# Fitting a nanobody to a helical face of POP5

A protein surface that mixes charged and hydrophobic side chains poses a chemical problem: a binder must cover nonpolar patches while repaying any polar group it strips of water. The site considered here, on ribonuclease P/MRP protein subunit POP5 from Tubulinosematidae, was such a surface, made of helices and a neighbouring strand. The reported structures, gains and losses were all estimated by computation, not measured.

Target sequence: MVRIKFRYIGIKYSFDTLTKYNINNKTFLDIITNHIKIEHGEIGVSKLTDFQITDNYPNNNIILFRVGRESKETILKILNQIKVLNGKKCDFSILGVSGAIRNVKNKILKHLKNN

Starting nanobody: QVQLQESGGGLVQPGGSLRLSCAASGDLSRVYSVGWYRQAPGHQRELVAVKRTYGGTEYTESVKGRFTISRDNARKMVYLQMNSLKPEDTAVYYCNAGAFRITGNTLRPVDYWGQGTQVTVSS

The two are predicted to dock like this:
Amino acid sequence: MVRIKFRYIGIKYSFDTLTKYNINNKTFLDIITNHIKIEHGEIGVSKLTDFQITDNYPNNNIILFRVGRESKETILKILNQIKVLNGKKCDFSILGVSGAIRNVKNKILKHLKNN
Amino acid sequence: QVQLQESGGGLVQPGGSLRLSCAASGDLSRVYSVGWYRQAPGHQRELVAVKRTYGGTEYTESVKGRFTISRDNARKMVYLQMNSLKPEDTAVYYCNAGAFRITGNTLRPVDYWGQGTQVTVSS
């Protein structure tokens, strides 16, 4: 029996518009699926395992999610490739990556205190 | 969920043609690929053709130039035109859709399969 190991990833997103735009869980999952549909030949859909949103902080533009360990590099590559959403320029930055969710939550709390 | 139903198989002589059809139903909004696979008795299921929603089309080498996959989104149909058929093409042919399934906060790639249709190429 293979034990699945996860990576928890905290991200912050921003848009280049003055209007605040929040990404809810459904929207984030749709963003990921749409990008993979466009790029799937090189990235490989089968490498996207155990993807789950664990926390969403919409007022701070922060999402915490997990993937299988083998999917970490793939999902980080996908996020780095997304530069436009709904006609608006956007950017995703990584607040933390860890096998333990507590470590990522601590990095998110630190970010919130400094900003 | 995606449901797939194949039709159009049958018995044909070498050099003949068949067109396989696959009717798709259910939620097709997250389908990223459609394709055809085949399985001869005692063998593993193998890729024949795949057509990506926003990407290219690929064929296994042994069918290039003879088989053509196509998709009719309005009718929710996937087709495989099979020309210059050879005895080696004898198999059960399965329609496939690769799709994303979202359940709550979870995203998974999944494959959906039809029941299969028999193609027999024999003198």
């Amino acid at each position: 029996m293979v034990r699945i190991k996860f990576r928890y990833i905290g991200i912050k997103y921003s848009f280049d518009t003055l209007t605040k735009y929040n990404i809810n869980n459904k929207t984030f999952l749709d963003i990921i699926t749409n990008h993979i549909k466009i790029e799937h030949g090189e990235i490989g859909v089968s490498k996207l395992t155990d993807f789950q949103i664990t926390d969403n902080y919409p007022n701070n533009n922060i999402i915490l999610f997990r993937v299988g360990r083998e999917s970490k590099e793939t999902i980080l590559k996908i996020l780095n490739q997304i530069k436009v959403l709904n006609g608006k320029k956007c950017d995703f930055s990584i607040l933390g990556v860890s096998g333990a969710i507590r470590n990522v939550k601590n990095k998110i709390l630190k970010h919130l205190k400094n900003n | 969920q995606v449901q797939l139903q194949e039709s159009g198989g049958g018995l044909v002589q070498p050099g003949g043609s068949l067109r396989l059809s696959c009717a798709a139903s259910g939620d097709l909004s997250r389908v990223y690929s459609v394709g055809w696979y085949r399985q001869a008795p005692g063998h593993q299921r193998e890729l024949v053709a795949v057509k990506r929603t926003y990407g290219g089309t690929e064929y296994t080498e042994s069918v290039k130039g003879r088989f053509t996959i196509s998709r009719d989104n309005a009718r929710k149909m996937v087709y495989l035109q099979m020309n210059s058929l050879k005895p080696e093409d004898t198999a059960v042919y399965y329609c496939n859709a690769g799709a994303f399934r979202i359940t709550g906060n979870t995203l998974r790639p999944v494959d959906y399969w039809g029941q299969g249709t028999q193609v027999t190429v024999s003198s």

Numbering is sequential along each chain, without antibody conventions. In the starting model, the nanobody's CDR1 and CDR2 loops gathered around target K37, while CDR3 reached across target L29 and T33 toward F51 and I53. Each design was compared with the parent sequence, meaning the best one so far. All edits were in the binder.

## R52W/T53V/Y54A

As long as R52W/T53V/Y54A was included, the binder was predicted to outbind the parent sequence by far. In CDR2, R52 had hydrogen-bonded to target H40, whereas W52 lay against target G41 and E42. V53 packed on target K37, which T53 had only grazed. Y54 had rested on target K37 and I38, and the smaller A54 formed a backbone-to-backbone hydrogen bond with K37. The loop probably seated more closely, though no single edit could be credited. All three were carried forward.

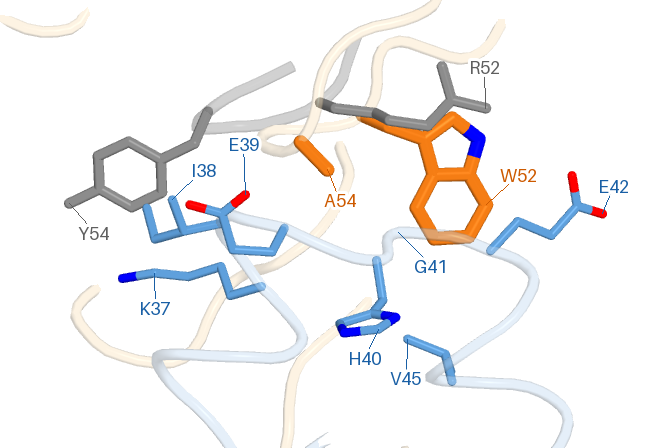
Y54A and R52W beside target K37, H40, G41 and E42, with old side chains gray, new ones orange and target residues blue. In every panel, a dashed line is a polar contact in that particular model; the text goes by what most predictions agree on, which may be fewer bonds.

## L107F

L107F rendered the binder more potent in the prediction, and was kept. In CDR3, L107 had touched target L29, T33, L48 and F51, while F107 met I32, T33 and F51. The backbone hydrogen bond from position 107 to F51 disappeared, but binder T106 gained a bond to that residue's backbone. A flat aromatic ring plausibly filled this largely nonpolar patch better.

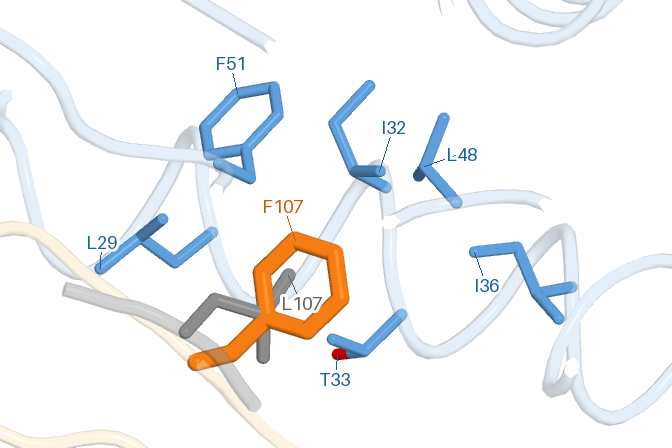
L107F among target L29, I32, T33 and F51.

## S29P/V31I/T106N

With S29P/V31I/T106N introduced, predicted affinity fell sharply, and no reliable binding pose emerged. In the parent sequence, the S29 backbone had hydrogen-bonded to target K37, V31 had brushed K37, and T106 had bonded to the target F51 backbone. Proline may have distorted CDR1, but the edits could not be separated.

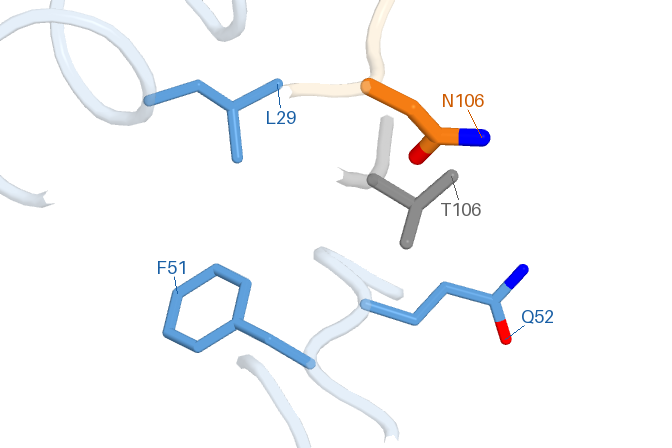
T106N near target F51 and Q52, overlaid on the parent pose.

## Y32F/T106S/F107N

Carrying Y32F/T106S/F107N, the binder was expected to underperform the parent sequence badly, and it could not be placed with confidence. CDR1 residue Y32 had packed on target K37 and V45. Its edit and T106S were chemically modest, whereas F107N put a polar amide against target I32 and F51, making it a plausible but unproven culprit.

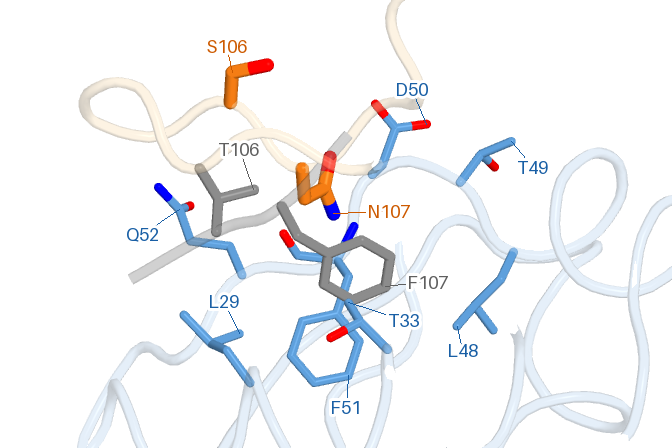
F107N and T106S near target T33, F51 and Q52, overlaid on the parent pose.

## W52K/A54F/F107L

W52K/A54F/F107L made the modelled binder far less potent. K52 hydrogen-bonded to the target G41 backbone but gave up tryptophan's packing on E42. F54 traded alanine's backbone bond with target K37 for a bond to H40, and L107 lost the ring's contact with target I32. Binder Y32 and V53 also came away from K37. The new hydrogen bonds apparently could not make up for these losses.

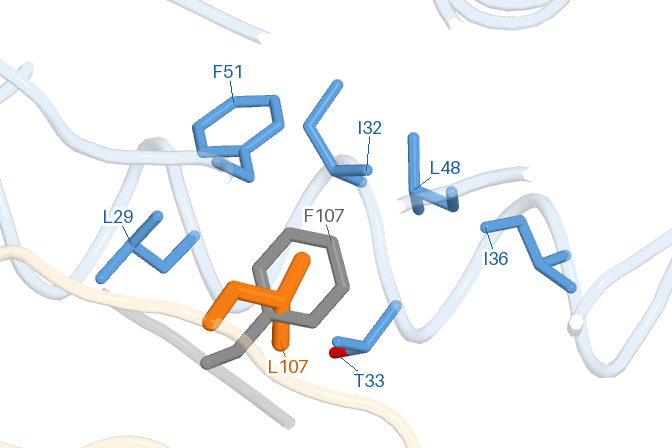
F107L among target I32, T33 and F51.

## A54I

With A54I introduced, computed affinity dropped steeply, leaving no dependable pose. A54 had sat against target I38, with its backbone bonded to K37. A bulky, branched side chain probably left too little room for so close an approach.

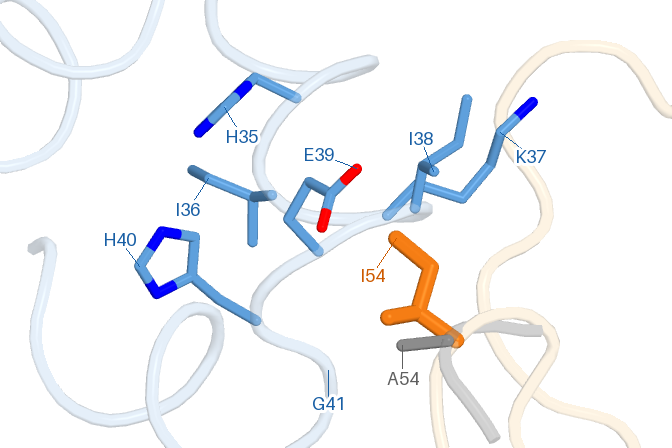
A54I beside target K37, I38 and E39, overlaid on the parent pose.

## A54P

As long as A54P was included, the binder was predicted to underperform the parent sequence. P54 packed on target K37 and I38, but alanine's backbone bond to K37 was gone, as was the packing of binder V53. Binder V31 gained a backbone bond to K37. Proline is compact but has no amide hydrogen and restricts the backbone, suggesting that main-chain geometry mattered alongside size.

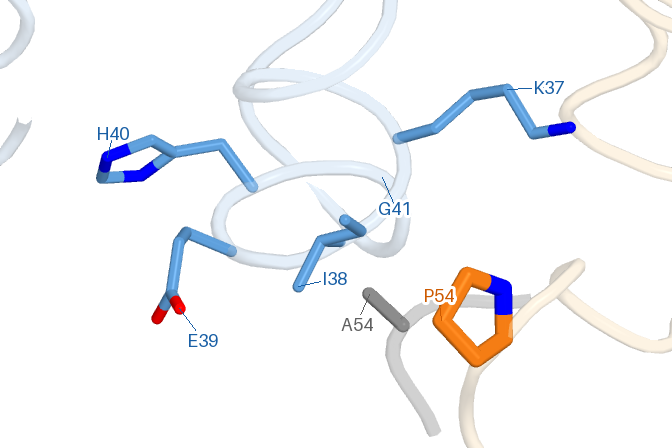
A54P beside target K37 and I38.

## Y32D

Y32D left the binder far less potent in the prediction, with no trustworthy pose. Aspartate might seem a natural partner for target K37, but Y32 had packed against that lysine and V45. A short carboxylate probably could not replace the ring's nonpolar surface.

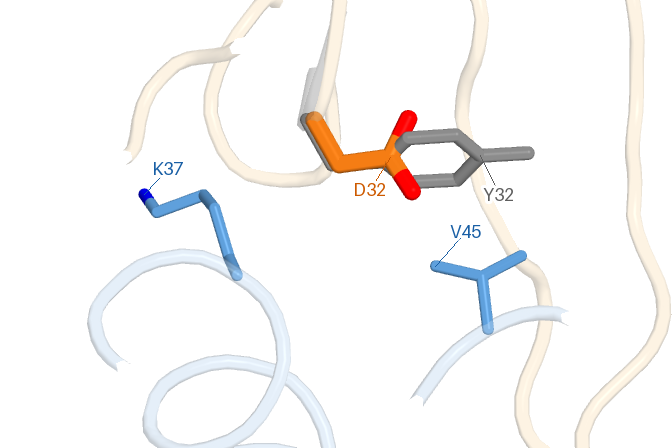
Y32D near target K37 and V45, overlaid on the parent pose.

## W52K/V53W/N105S

With W52K/V53W/N105S introduced, modelled affinity fell heavily. W53 still packed on target K37. In CDR3, S105 preserved asparagine's hydrogen bonds to target Q52 and I53, although it no longer packed on Q52. K52 had no stable partner where tryptophan had covered target G41 and E42. That loss was the likeliest cause, though it was not isolated.

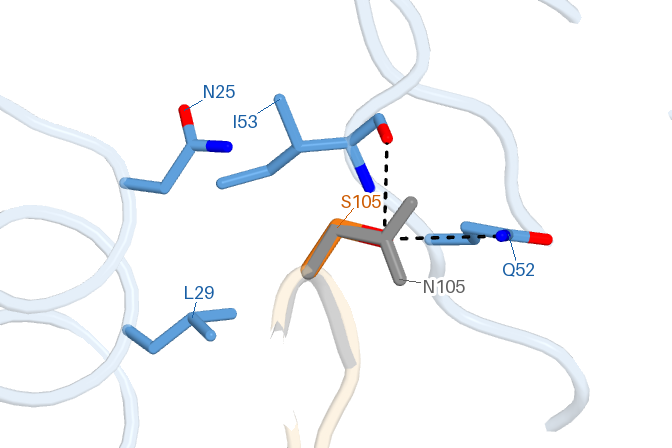
N105S beside target Q52 and I53.

## Y32R

A binder containing Y32R was expected to fall far short of the parent sequence, and its position on the target was unresolved. Arginine replaced the ring on target K37 and V45 with a flexible cation. Repulsion from K37 may have contributed, but aspartate had also fared poorly, pointing to lost ring packing as the shared problem.

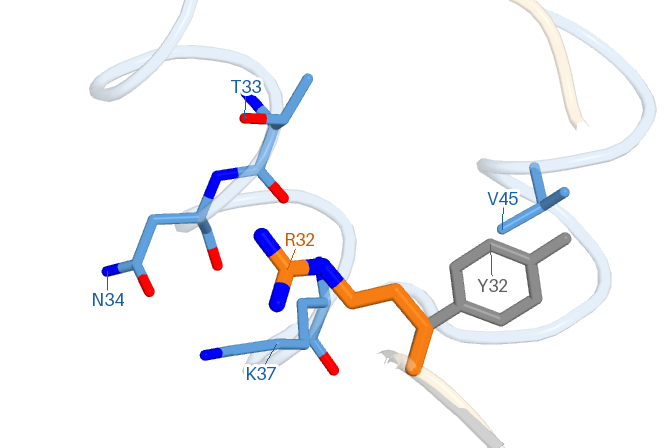
Y32R near target K37 and V45, overlaid on the parent pose.

## Y32N/A54L/T106Q

Y32N/A54L/T106Q rendered the binder much less potent by prediction, without a credible pose. It removed the ring from target K37 and V45, added bulk beside target I38, and replaced the threonine bonded to target F51. The first two edits echoed earlier setbacks, but their shares were unknown.

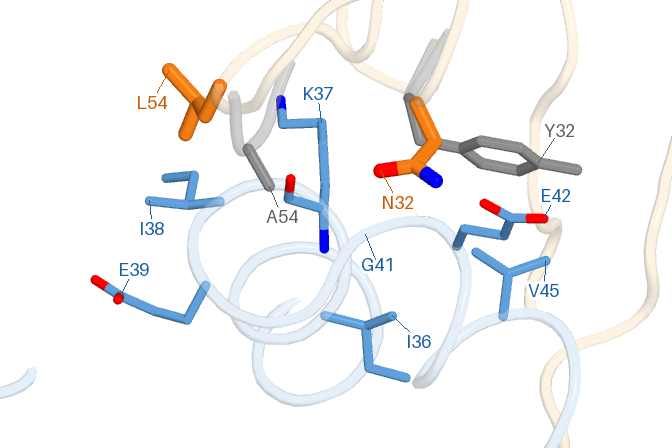
A54L and Y32N near target K37, I38 and V45, overlaid on the parent pose.

## V31F/I102V/T106S

With V31F/I102V/T106S introduced, predicted affinity declined greatly. F31, like valine, scarcely reached target K37. In CDR3, I102 had covered target L29 and D30, while the shorter V102 kept only L29. S106 touched target Q52 but lacked threonine's bond to the F51 backbone. Small losses along CDR3 may have added up.

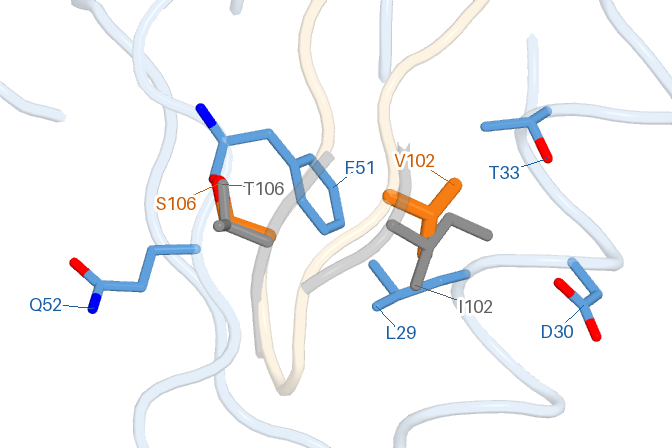
T106S and I102V near target L29, D30, F51 and Q52.

## F107Y

As long as F107Y was included, the binder was predicted to trail the parent sequence by far, and no convincing pose was found. The only addition was a hydroxyl on the ring that had packed against target I32, T33 and F51. The patch probably offered it too little space or no hydrogen-bonding partner.

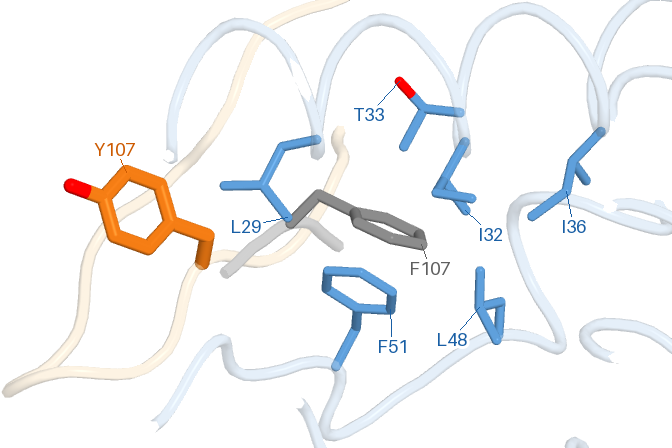
F107Y among target I32, T33 and F51, overlaid on the parent pose.

## Y32F

Y32F made the modelled binder more potent, and was carried forward. F32 packed on target K37 and V45 just as tyrosine had, so the contacts did not explain the gain. Removing the hydroxyl may have lowered the cost of shedding water. The poor showing of Y32F/T106S/F107N therefore probably came from its CDR3 edits.

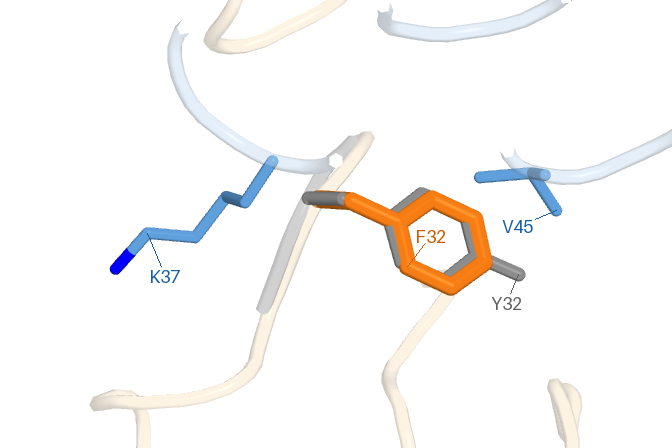
Y32F against target K37 and V45.

## W52F

With W52F introduced, computed affinity fell sharply. In the updated parent sequence, W52 spanned target G41, E42 and V45. F52 retained G41 and E42 but lost V45, suggesting that a single ring was too small.

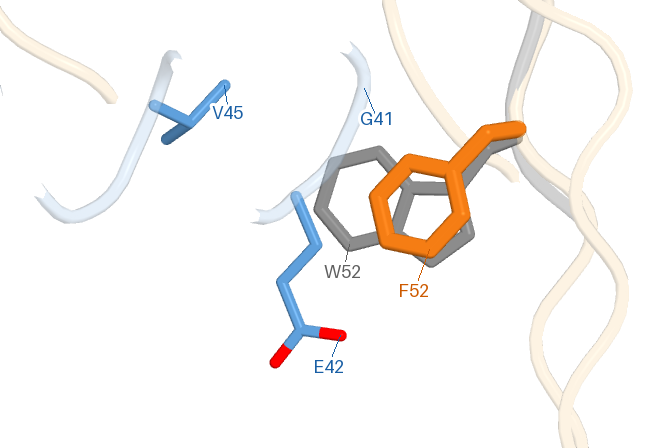
W52F beside target G41, E42 and V45.

## W52Y

With W52Y included, the binder was expected to underperform the parent sequence by a wide margin. Y52 also touched target G41 and E42 while missing V45. A hydroxyl apparently could not substitute for the breadth of tryptophan's fused rings.

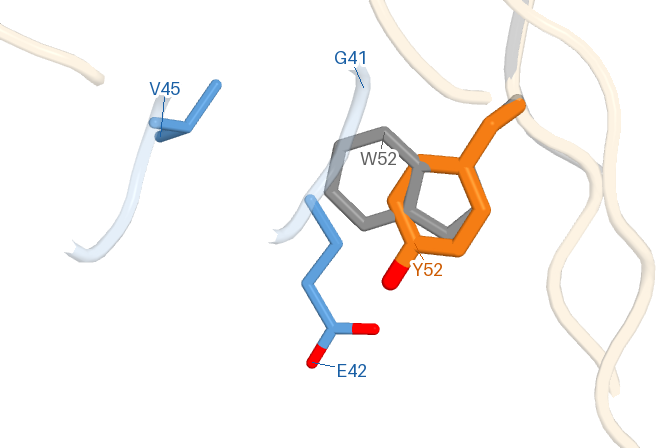
W52Y beside target G41, E42 and V45.

## What the target wants

The best design combined Y32F/R52W/T53V/Y54A/L107F. It was predicted to bind far better than the starting nanobody, with a confidently modelled interface.

Final nanobody: QVQLQESGGGLVQPGGSLRLSCAASGDLSRVFSVGWYRQAPGHQRELVAVKWVAGGTEYTESVKGRFTISRDNARKMVYLQMNSLKPEDTAVYYCNAGAFRITGNTFRPVDYWGQGTQVTVSS

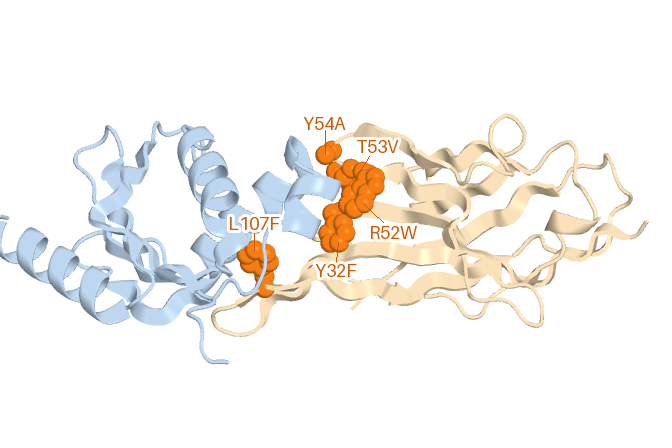
The final complex, with the target pale blue, the binder pale orange and side chains changed from the start as orange spheres.

The predictions favored aromatic rings matched to their patches: phenylalanine at binder position 32 against target K37 and V45, tryptophan at 52 across target G41, E42 and V45, and phenylalanine at 107 against target I32, T33, I36 and F51. At 54 they favored alanine, small and able to bond through its backbone to target K37.

Binder V53, F100, I102 and P109 supplied further packing, R30 formed a salt bridge with target D30, and N105 and T106 hydrogen-bonded to the target backbone at I53 and F51. None of these was tested alone.

The predictions disfavored charge at binder position 32, smaller rings at 52, bulk or proline at 54, and a hydroxyl on the rings at 32 and 107. Despite its charges, this site appeared to reward closely fitted nonpolar side chains supported by backbone hydrogen bonds.